# Substitutions in a minibinder for peptide deformylase

The target was peptide deformylase from Candidatus Magasanikbacteria.

Target sequence: MARLPIITLPNPKLRNPSATVDPAALRTKTIQTLIADMIPTMYVSDGIGIAAPQVGHNVQICVVGKAALPKGKYAIDGIDPSQDLVLVNPTWEKTSRKTSWDTEGCLSVPKTYGKVKRFLHITVEALGRDGRTLSFDASHFFARVIQHEVDHLNGILFIDKAKDIYTVDKEEENQNENSTLTI

Starting minibinder sequence: MKLSDYFDISEARKLIRIFEKGPGFFSKKSSMADSILEILKDAAEKTDADFASADDLEELERFQKSGDYSRMRLKLAEVLKRLLAILEAQ

A model of the two together, with the target as the first chain:
Amino acid sequence: MARLPIITLPNPKLRNPSATVDPAALRTKTIQTLIADMIPTMYVSDGIGIAAPQVGHNVQICVVGKAALPKGKYAIDGIDPSQDLVLVNPTWEKTSRKTSWDTEGCLSVPKTYGKVKRFLHITVEALGRDGRTLSFDASHFFARVIQHEVDHLNGILFIDKAKDIYTVDKEEENQNENSTLTI
Amino acid sequence: MKLSDYFDISEARKLIRIFEKGPGFFSKKSSMADSILEILKDAAEKTDADFASADDLEELERFQKSGDYSRMRLKLAEVLKRLLAILEAQ
Repeated sequence: MARLPIITLPNPKLRNPSATVDPAALRTKTIQTLIADMIPTMYVSDGIGIAAPQVGHNVQICVVGKAALPKGKYAIDGIDPSQDLVLVNPTWEKTSRKTSWDTEGCLSVPKTYGKVKRFLHITVEALGRDGRTLSFDASHFFARVIQHEVDHLNGILFIDKAKDIYTVDKEEENQNENSTLTI
Repeated sequence: MKLSDYFDISEARKLIRIFEKGPGFFSKKSSMADSILEILKDAAEKTDADFASADDLEELERFQKSGDYSRMRLKLAEVLKRLLAILEAQ
């Protein structure tokens, strides 16, 4: 498995809509190698999730890191909380009107943070890494991460929705370097 | 249930790094901190692991209710460090 370069603004691949993955192509070495490389790229960068456009591939694939997954009595049938969650061709819909504001950052918009309003409760449809159908409800932080990653697949960055946007300089960056909340 | 059913070593280390960030970054509500507290409360109820006392969890809930997320995150990191030590001892 290899680290992939994270692309950053103003690279136009971040703004291109991602192509749907043909389920038959999901089993190919090309797609499985991309997924296998996205995961260590997320970990080396201390990301909570990662989307394929952030590594220069405009395909409908994202990963939600296992630290963001619900566990214990909150665990979701069919989602193994001990594994990073791969979502292929994900869609979501709100299941209530409730929203909240929370601070987000992104590996592809370095040193930049802002408050983003997200739905608290969503339903999600996707394929898993192995091609099985996933259908589940997500709430709170898990829902926020999914909405953030799916936005990447549509060429949308958190800064498009954020308010109170701020940046950190080199001196602040050294103090915050190992504690970024990067979705 | 075992503590390892909730967190592994790499997750615990990552969460500690996230919650220990330097001053000023996360001074307000954090849905991540809220979600982790709920998971930790369930782990404390369902496992024999002694990573958090009732007083620790009550203090975390007080910080959450008062909106003191700066203190909540630092306390979460302290609890997670004890949890990590238990995981490393297994």

All structures and binding outcomes here are a computer model's predictions about the interface, and none was measured.

## Design 1: R17W+K21E+I39V

By the model's reckoning, R17W+K21E+I39V was a far weaker binder than the starting design, which remained the current lead. Binder R17 had formed a salt bridge with target D46, while K21 and I39 had rested against target S179 and K71, respectively. The variant could not be placed reliably. Removing positive charge near an acidic residue may have hurt, but no single substitution could be blamed.

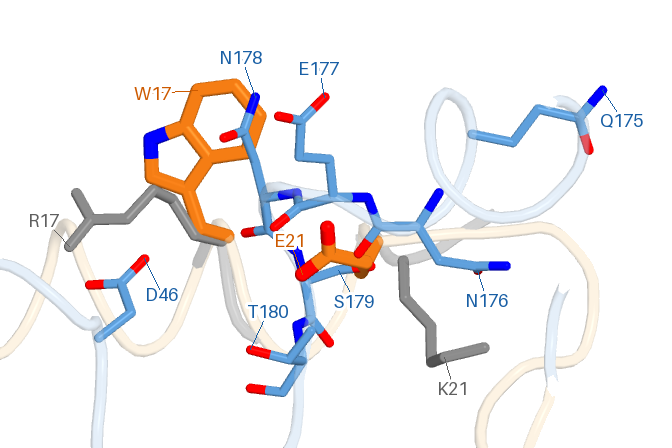
R17W and K21E laid onto the earlier pose near target D46 and S179, with old side chains gray, new ones orange and target residues blue. Only one of the repeated predictions is pictured each time, with dashes for its possible hydrogen bonds; the description keeps to bonds found in a majority of the models.

## Design 2: K14N+L15V+R17K

K14N+L15V+R17K was predicted to bind about as tightly as the current lead and was not kept. Binder N14 touched target Y43, giving up the lysine's contact with D46 and hydrogen bond to the G47 backbone. The smaller V15 only grazed target A67. K17 preserved the salt bridge to target D46, suggesting that either positive side chain could serve there.

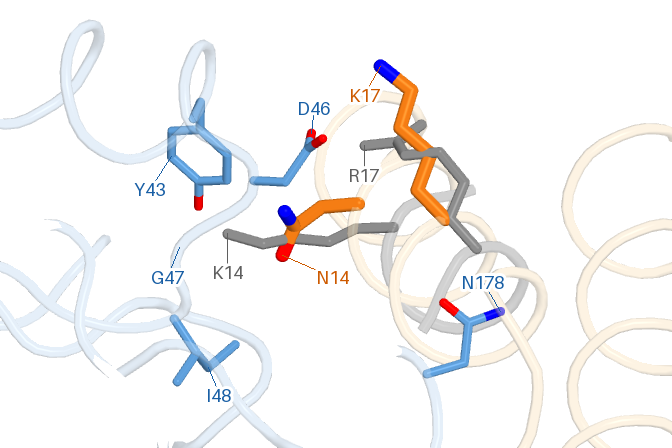
K14N and R17K beside target Y43, D46 and G47.

## Design 3: D42F

The model flagged D42F for a possible large loss of affinity. Binder D42 had leaned on target K73 and hydrogen-bonded to its backbone, and no dependable pose emerged after the substitution. Phenylalanine's ring cannot make that bond, so this spot probably suited a small polar acceptor.

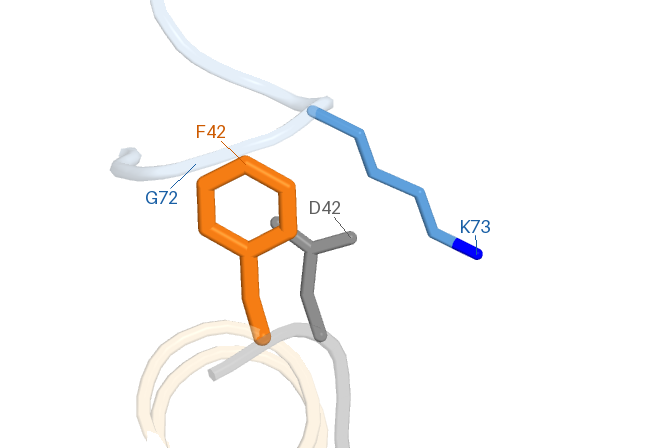
D42F next to target G72 and K73.

## Design 4: M32G

M32G was computed to be a much weaker binder than the current lead. Binder M32, in helix 3, had nestled against target I48 and F141. Glycine left the model unsure where the binder sat, plausibly because it offers no side chain to cover those hydrophobic residues and tends to loosen helices.

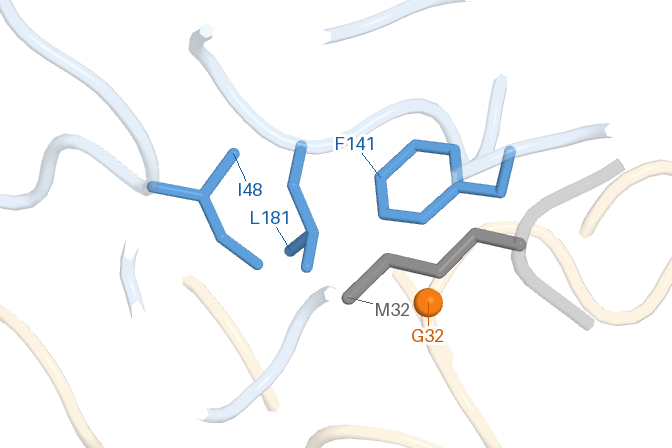
M32G with target I48, F141 and L181.

## Design 5: E11D

Taken alone, E11D was expected to bind far less tightly than the current lead. Binder E11, in helix 1, had formed a salt bridge with target K71. The shorter aspartate paired with target K66 instead and touched A67, while binder Y6 lost its backbone hydrogen bond to target K71. With the charge unchanged, reach was the likely issue.

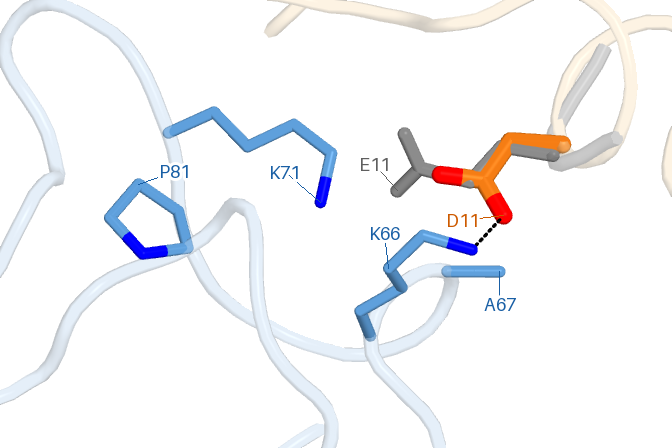
E11D among target K66, A67 and K71.

## Design 6: K14F

K14F registered a predicted gain in affinity and became the current lead. The binder's lysine had contacted target D46 and hydrogen-bonded to the G47 backbone. In a shifted pose, phenylalanine gave up that bond but lay against target D46, I48 and A67. Covering nonpolar surface with a broad ring probably outweighed the lost bond. Binder K28 also no longer sat close to the like-charged target K115.

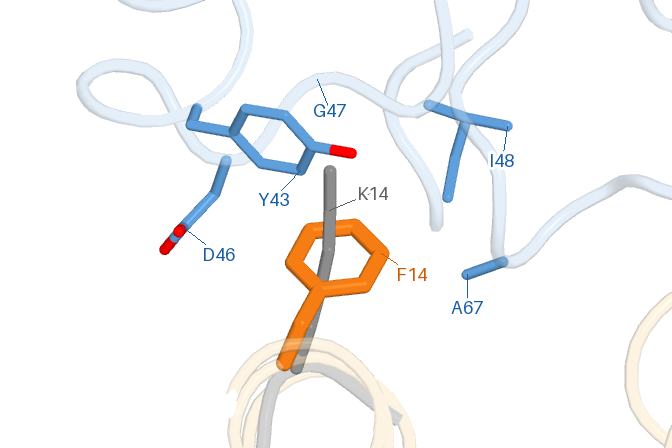
K14F with target D46, G47, I48 and A67.

## Design 7: G22H+F26M+K29S

The model judged G22H+F26M+K29S a stronger binder than the current lead, and all three were carried forward with K14F. Binder G22, in a loop, had shared a backbone hydrogen bond with target T180. Histidine instead hydrogen-bonded to target D46 and E173 and rested on L181. M26 brushed target L181 where F26 had lacked a steady partner, and S29, like K29, made only faint contact.

The pose shifted, bringing binder I18 against target L181 and giving binder G24 a backbone hydrogen bond to target Y166. Histidine's new bonds offered a tempting explanation, but its contribution was not isolated.

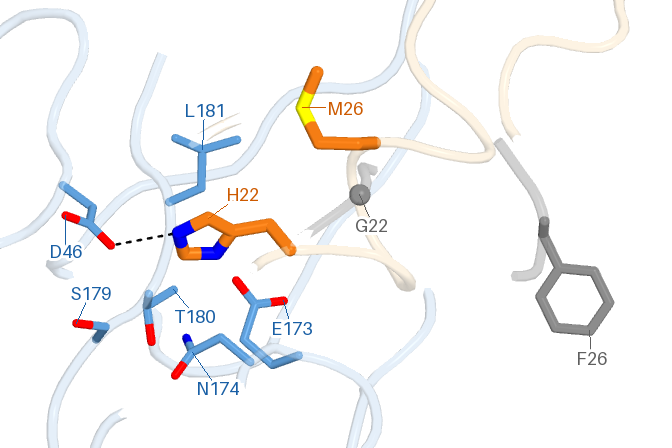
G22H and F26M near target D46, E173 and L181, with the old binder laid onto the new pose.

## Design 8: F14V+K28S+E38Y

Taken together, F14V+K28S+E38Y gave much weaker predicted binding than the current lead. Binder F14 had spanned target Y43, D46, I48 and A67, whereas valine, in a different pose, reached only A67. S28 lost the lysine's contacts with target T103 and Y166. Y38 lay along target G72, K73 and Y74 without glutamate's hydrogen bond to Y74. Losing the ring at position 14 was one plausible cause among several.

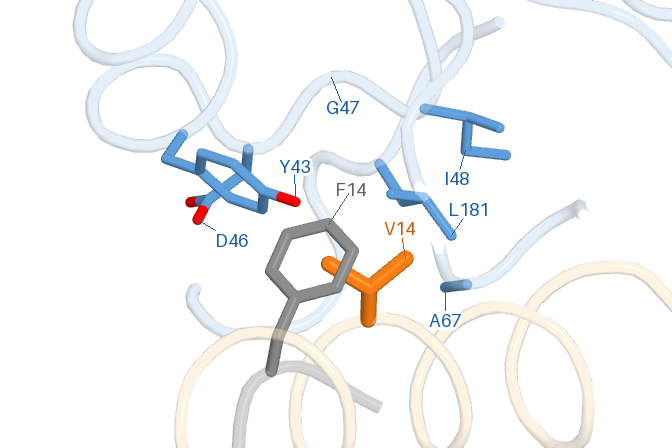
F14V facing target Y43, D46, I48 and A67.

## Design 9: E11P+H22F+F25I

E11P+H22F+F25I was flagged for a steep drop in predicted affinity. No trustworthy pose remained. Proline could not reproduce binder E11's salt bridge to target K71, nor phenylalanine H22's hydrogen bonds to target D46 and E173. Isoleucine replaced a ring that had covered target T103, E104, Y113 and L181. Any of these changes could have been costly.

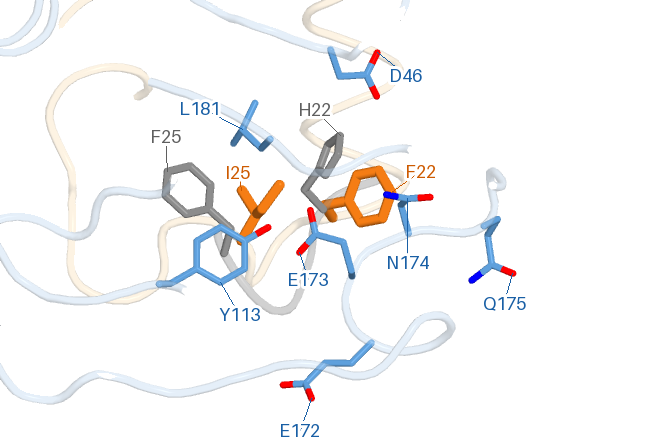
F25I and H22F laid onto the earlier pose near target D46, Y113, E173 and L181.

## Design 10: L15Y

In the model's estimation, L15Y was a weaker binder than the current lead. Tyrosine kept leucine's contact with target A67 and added a hydrogen bond to its backbone. However, binder F14 lost touch with target Y43, and target D46 lost its contact with binder I18 and its hydrogen bond with H22. The bulkier residue apparently gained its bond at its neighbors' expense.

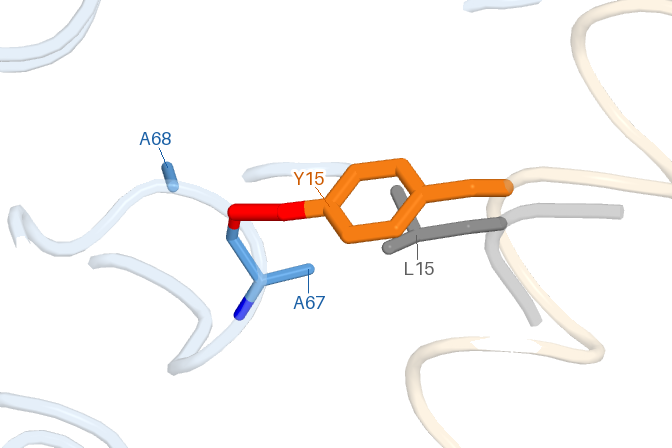
L15Y beside target A67 and A68.

## Design 11: K21Q

On its own, K21Q was expected to bind about as tightly as the current lead, which stayed in place. Binder K21 had only skimmed target E173 and N174, and glutamine found no lasting partner. The lysine's charge seemed to contribute little.

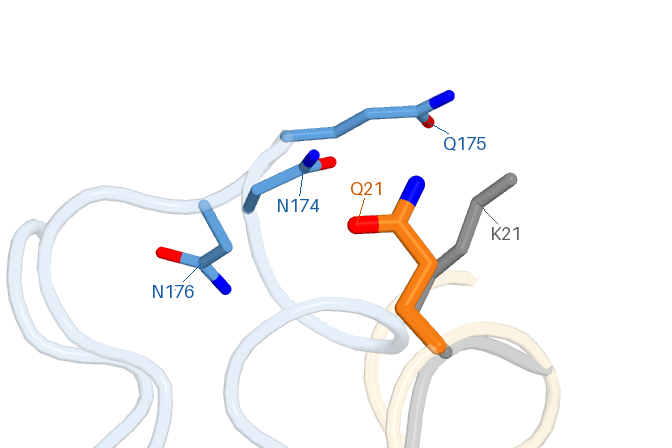
K21Q near target N174, Q175 and N176.

## Design 12: P23E+M32F+L87M

The model marked P23E+M32F+L87M as possibly neutral for affinity, and it was not adopted. Binder E23 lost proline's contact with target E172, and position 87 had no steady contact before or after. F32 retained methionine's partners, target I48 and F141, and added A67. Meanwhile, binder F14 slipped off target I48 and binder S35 off target F141, so gains and losses may have canceled.

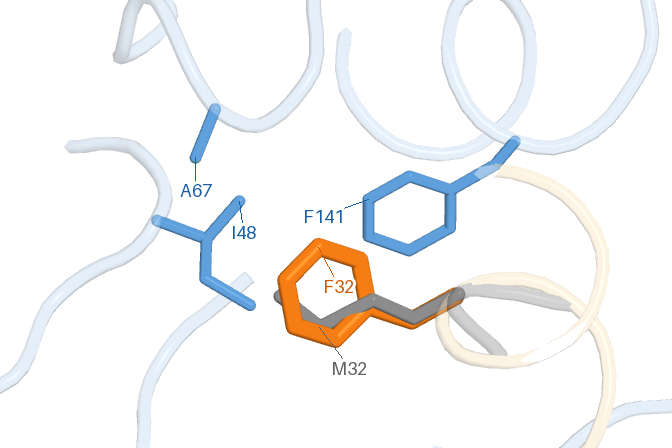
M32F with target I48, A67 and F141.

## Design 13: K21R+K28R+I39V

K21R+K28R+I39V was modeled as about as good a binder as the current lead and did not replace it. Binder R21 gained a salt bridge to target D46, with no evident net benefit. R28 kept the backbone hydrogen bond to target T103 and the contact with Y166, and V39 still met target K71. In hindsight, I39V looked a less likely cause of the loss in design 1.

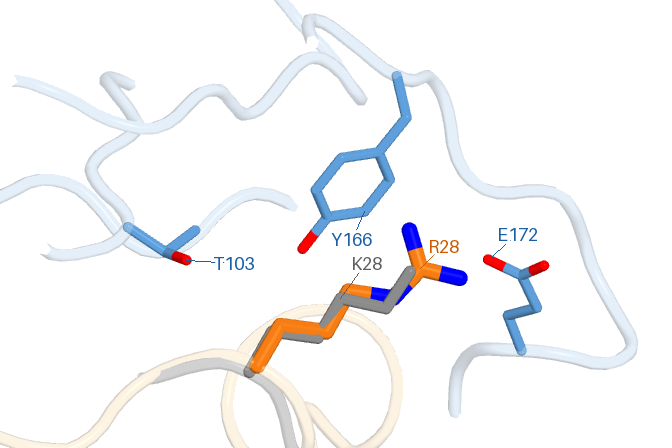
K28R alongside target T103, Y166 and E172.

## Design 14: I18L+K21R+M32F

As a set, I18L+K21R+M32F was predicted to bind roughly as tightly as the current lead and was not kept. Binder L18 added target I48 to isoleucine's contacts with D46 and L181, and R21 again paired with target D46. F32 covered target I48 and F141, while binder F14 once more lost I48. The hydrophobic contacts seemed to have been merely redistributed.

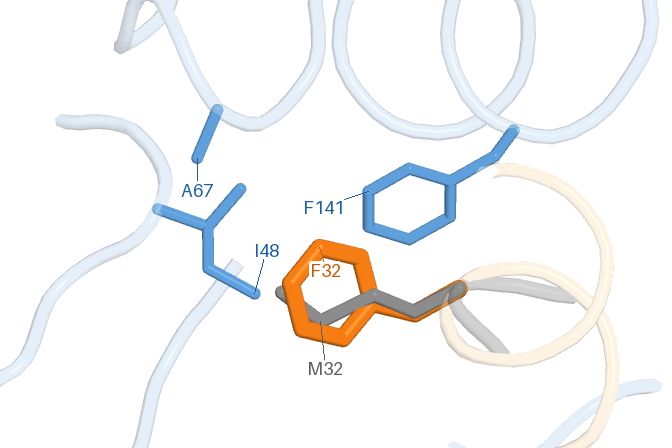
M32F beside target I48, A67 and F141.

## Design 15: M26F+S35D+D55E

For M26F+S35D+D55E, the prediction was little change in affinity, leaving the current lead as it was. Binder F26 sat more fully on target L181 than methionine had. D35 kept serine's contact with target F141 and added a hydrogen bond to its backbone, while position 55 remained without a partner. Binder S30 lost a hydrogen bond to target D102, perhaps offsetting those additions.

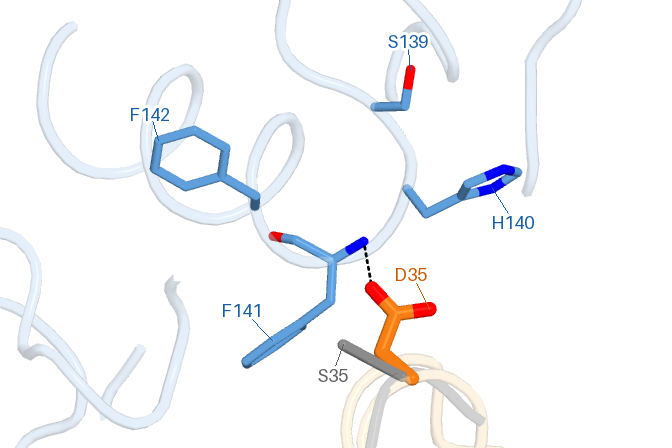
S35D near target H140, F141 and F142.

## Design 16: E11T+K21H+P23A

The model rated E11T+K21H+P23A a weaker binder than the current lead. Binder T11 still touched target A67 but lost the K66 contact and the K71 salt bridge. H21 and A23 made no steady contacts, whereas P23 had met target E172. The pose shifted, and binder I18 and H22 parted from target D46. Since other designs tolerated substitutions at positions 21 and 23, E11T was the likeliest cause.

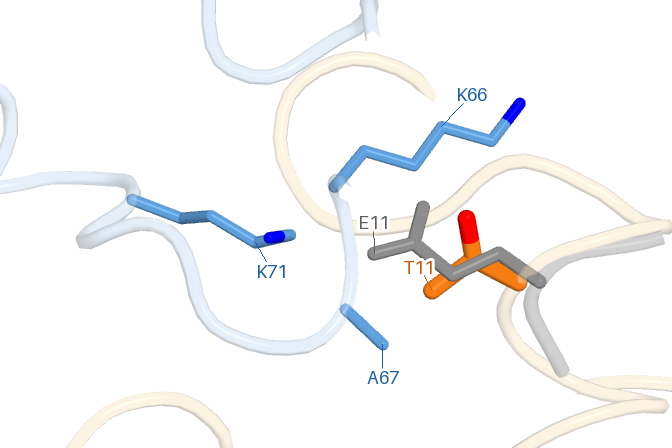
E11T with target K66, A67 and K71.

## Design 17: E38F

By itself, E38F was computed to bind about as tightly as the current lead and was not carried forward. The binder's new phenylalanine stayed against target Y74 but lacked glutamate's hydrogen bond. Contact between the rings may have compensated, as might binder Y6's regained backbone hydrogen bond to target K71.

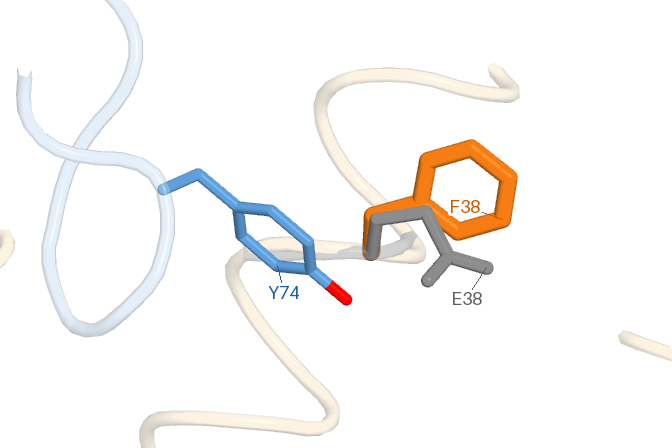
E38F next to target Y74.

## Design 18: K21R

K21R was flagged as making little difference to predicted affinity, so the current lead stood. Like lysine, the binder's arginine made only glancing contacts, here with target E173 and N176, and the salt bridge of designs 13 and 14 was absent. Binder H22 gained a hydrogen bond to the target's S179 backbone without apparent benefit.

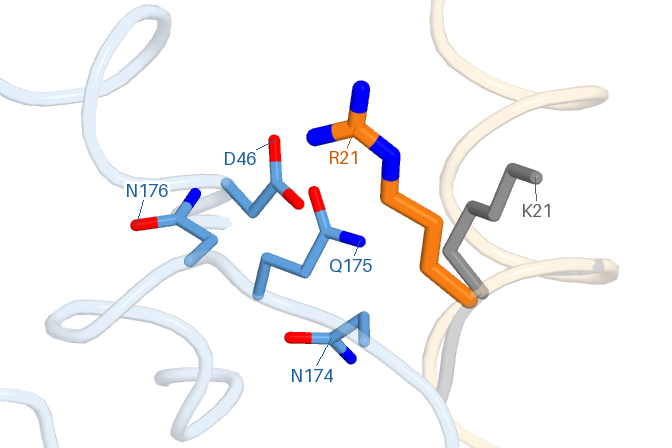
K21R near target D46, N174 and N176.

## The final design

The best overall was design 7, carrying K14F+G22H+F26M+K29S. Its predicted binding was far better than the start's, and its interface was modeled with confidence.

Final sequence: MKLSDYFDISEARFLIRIFEKHPGFMSKSSSMADSILEILKDAAEKTDADFASADDLEELERFQKSGDYSRMRLKLAEVLKRLLAILEAQ

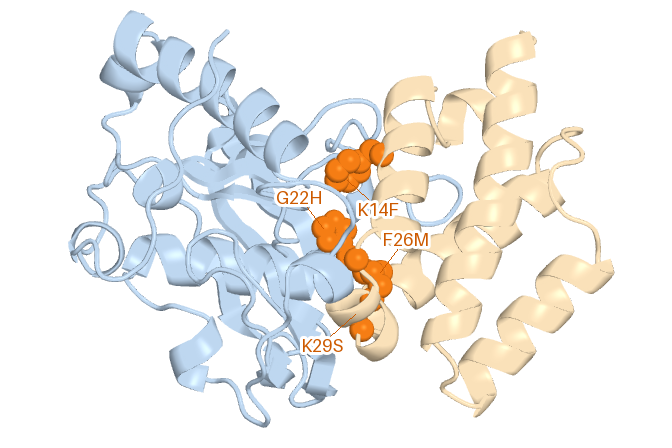
The final complex, with the target pale blue, the binder pale orange and side chains that differ from the start as orange spheres.

## What this target wants from a binder

The predictions favored hydrophobic cover around target I48, A67 and F141, supplied by phenylalanine at binder position 14 and methionine or phenylalanine at 32. Binder F25 covered target Y113 and L181, although it was never changed alone.

Among polar contacts, they favored a glutamate at binder position 11, long enough to reach target K71, and an aspartate at 42 for the target's K73 backbone. The best design met target D46 with a positive side chain at binder position 17 and histidine at 22, though the evidence for both came from combined substitutions.

Binder positions 21 and 38 were more forgiving, and extra hydrogen bonds or salt bridges did not reliably improve predicted binding. The predictions argued against shortening binder E11, stripping the side chain from M32, or placing a bulky aromatic ring at position 15 or 42.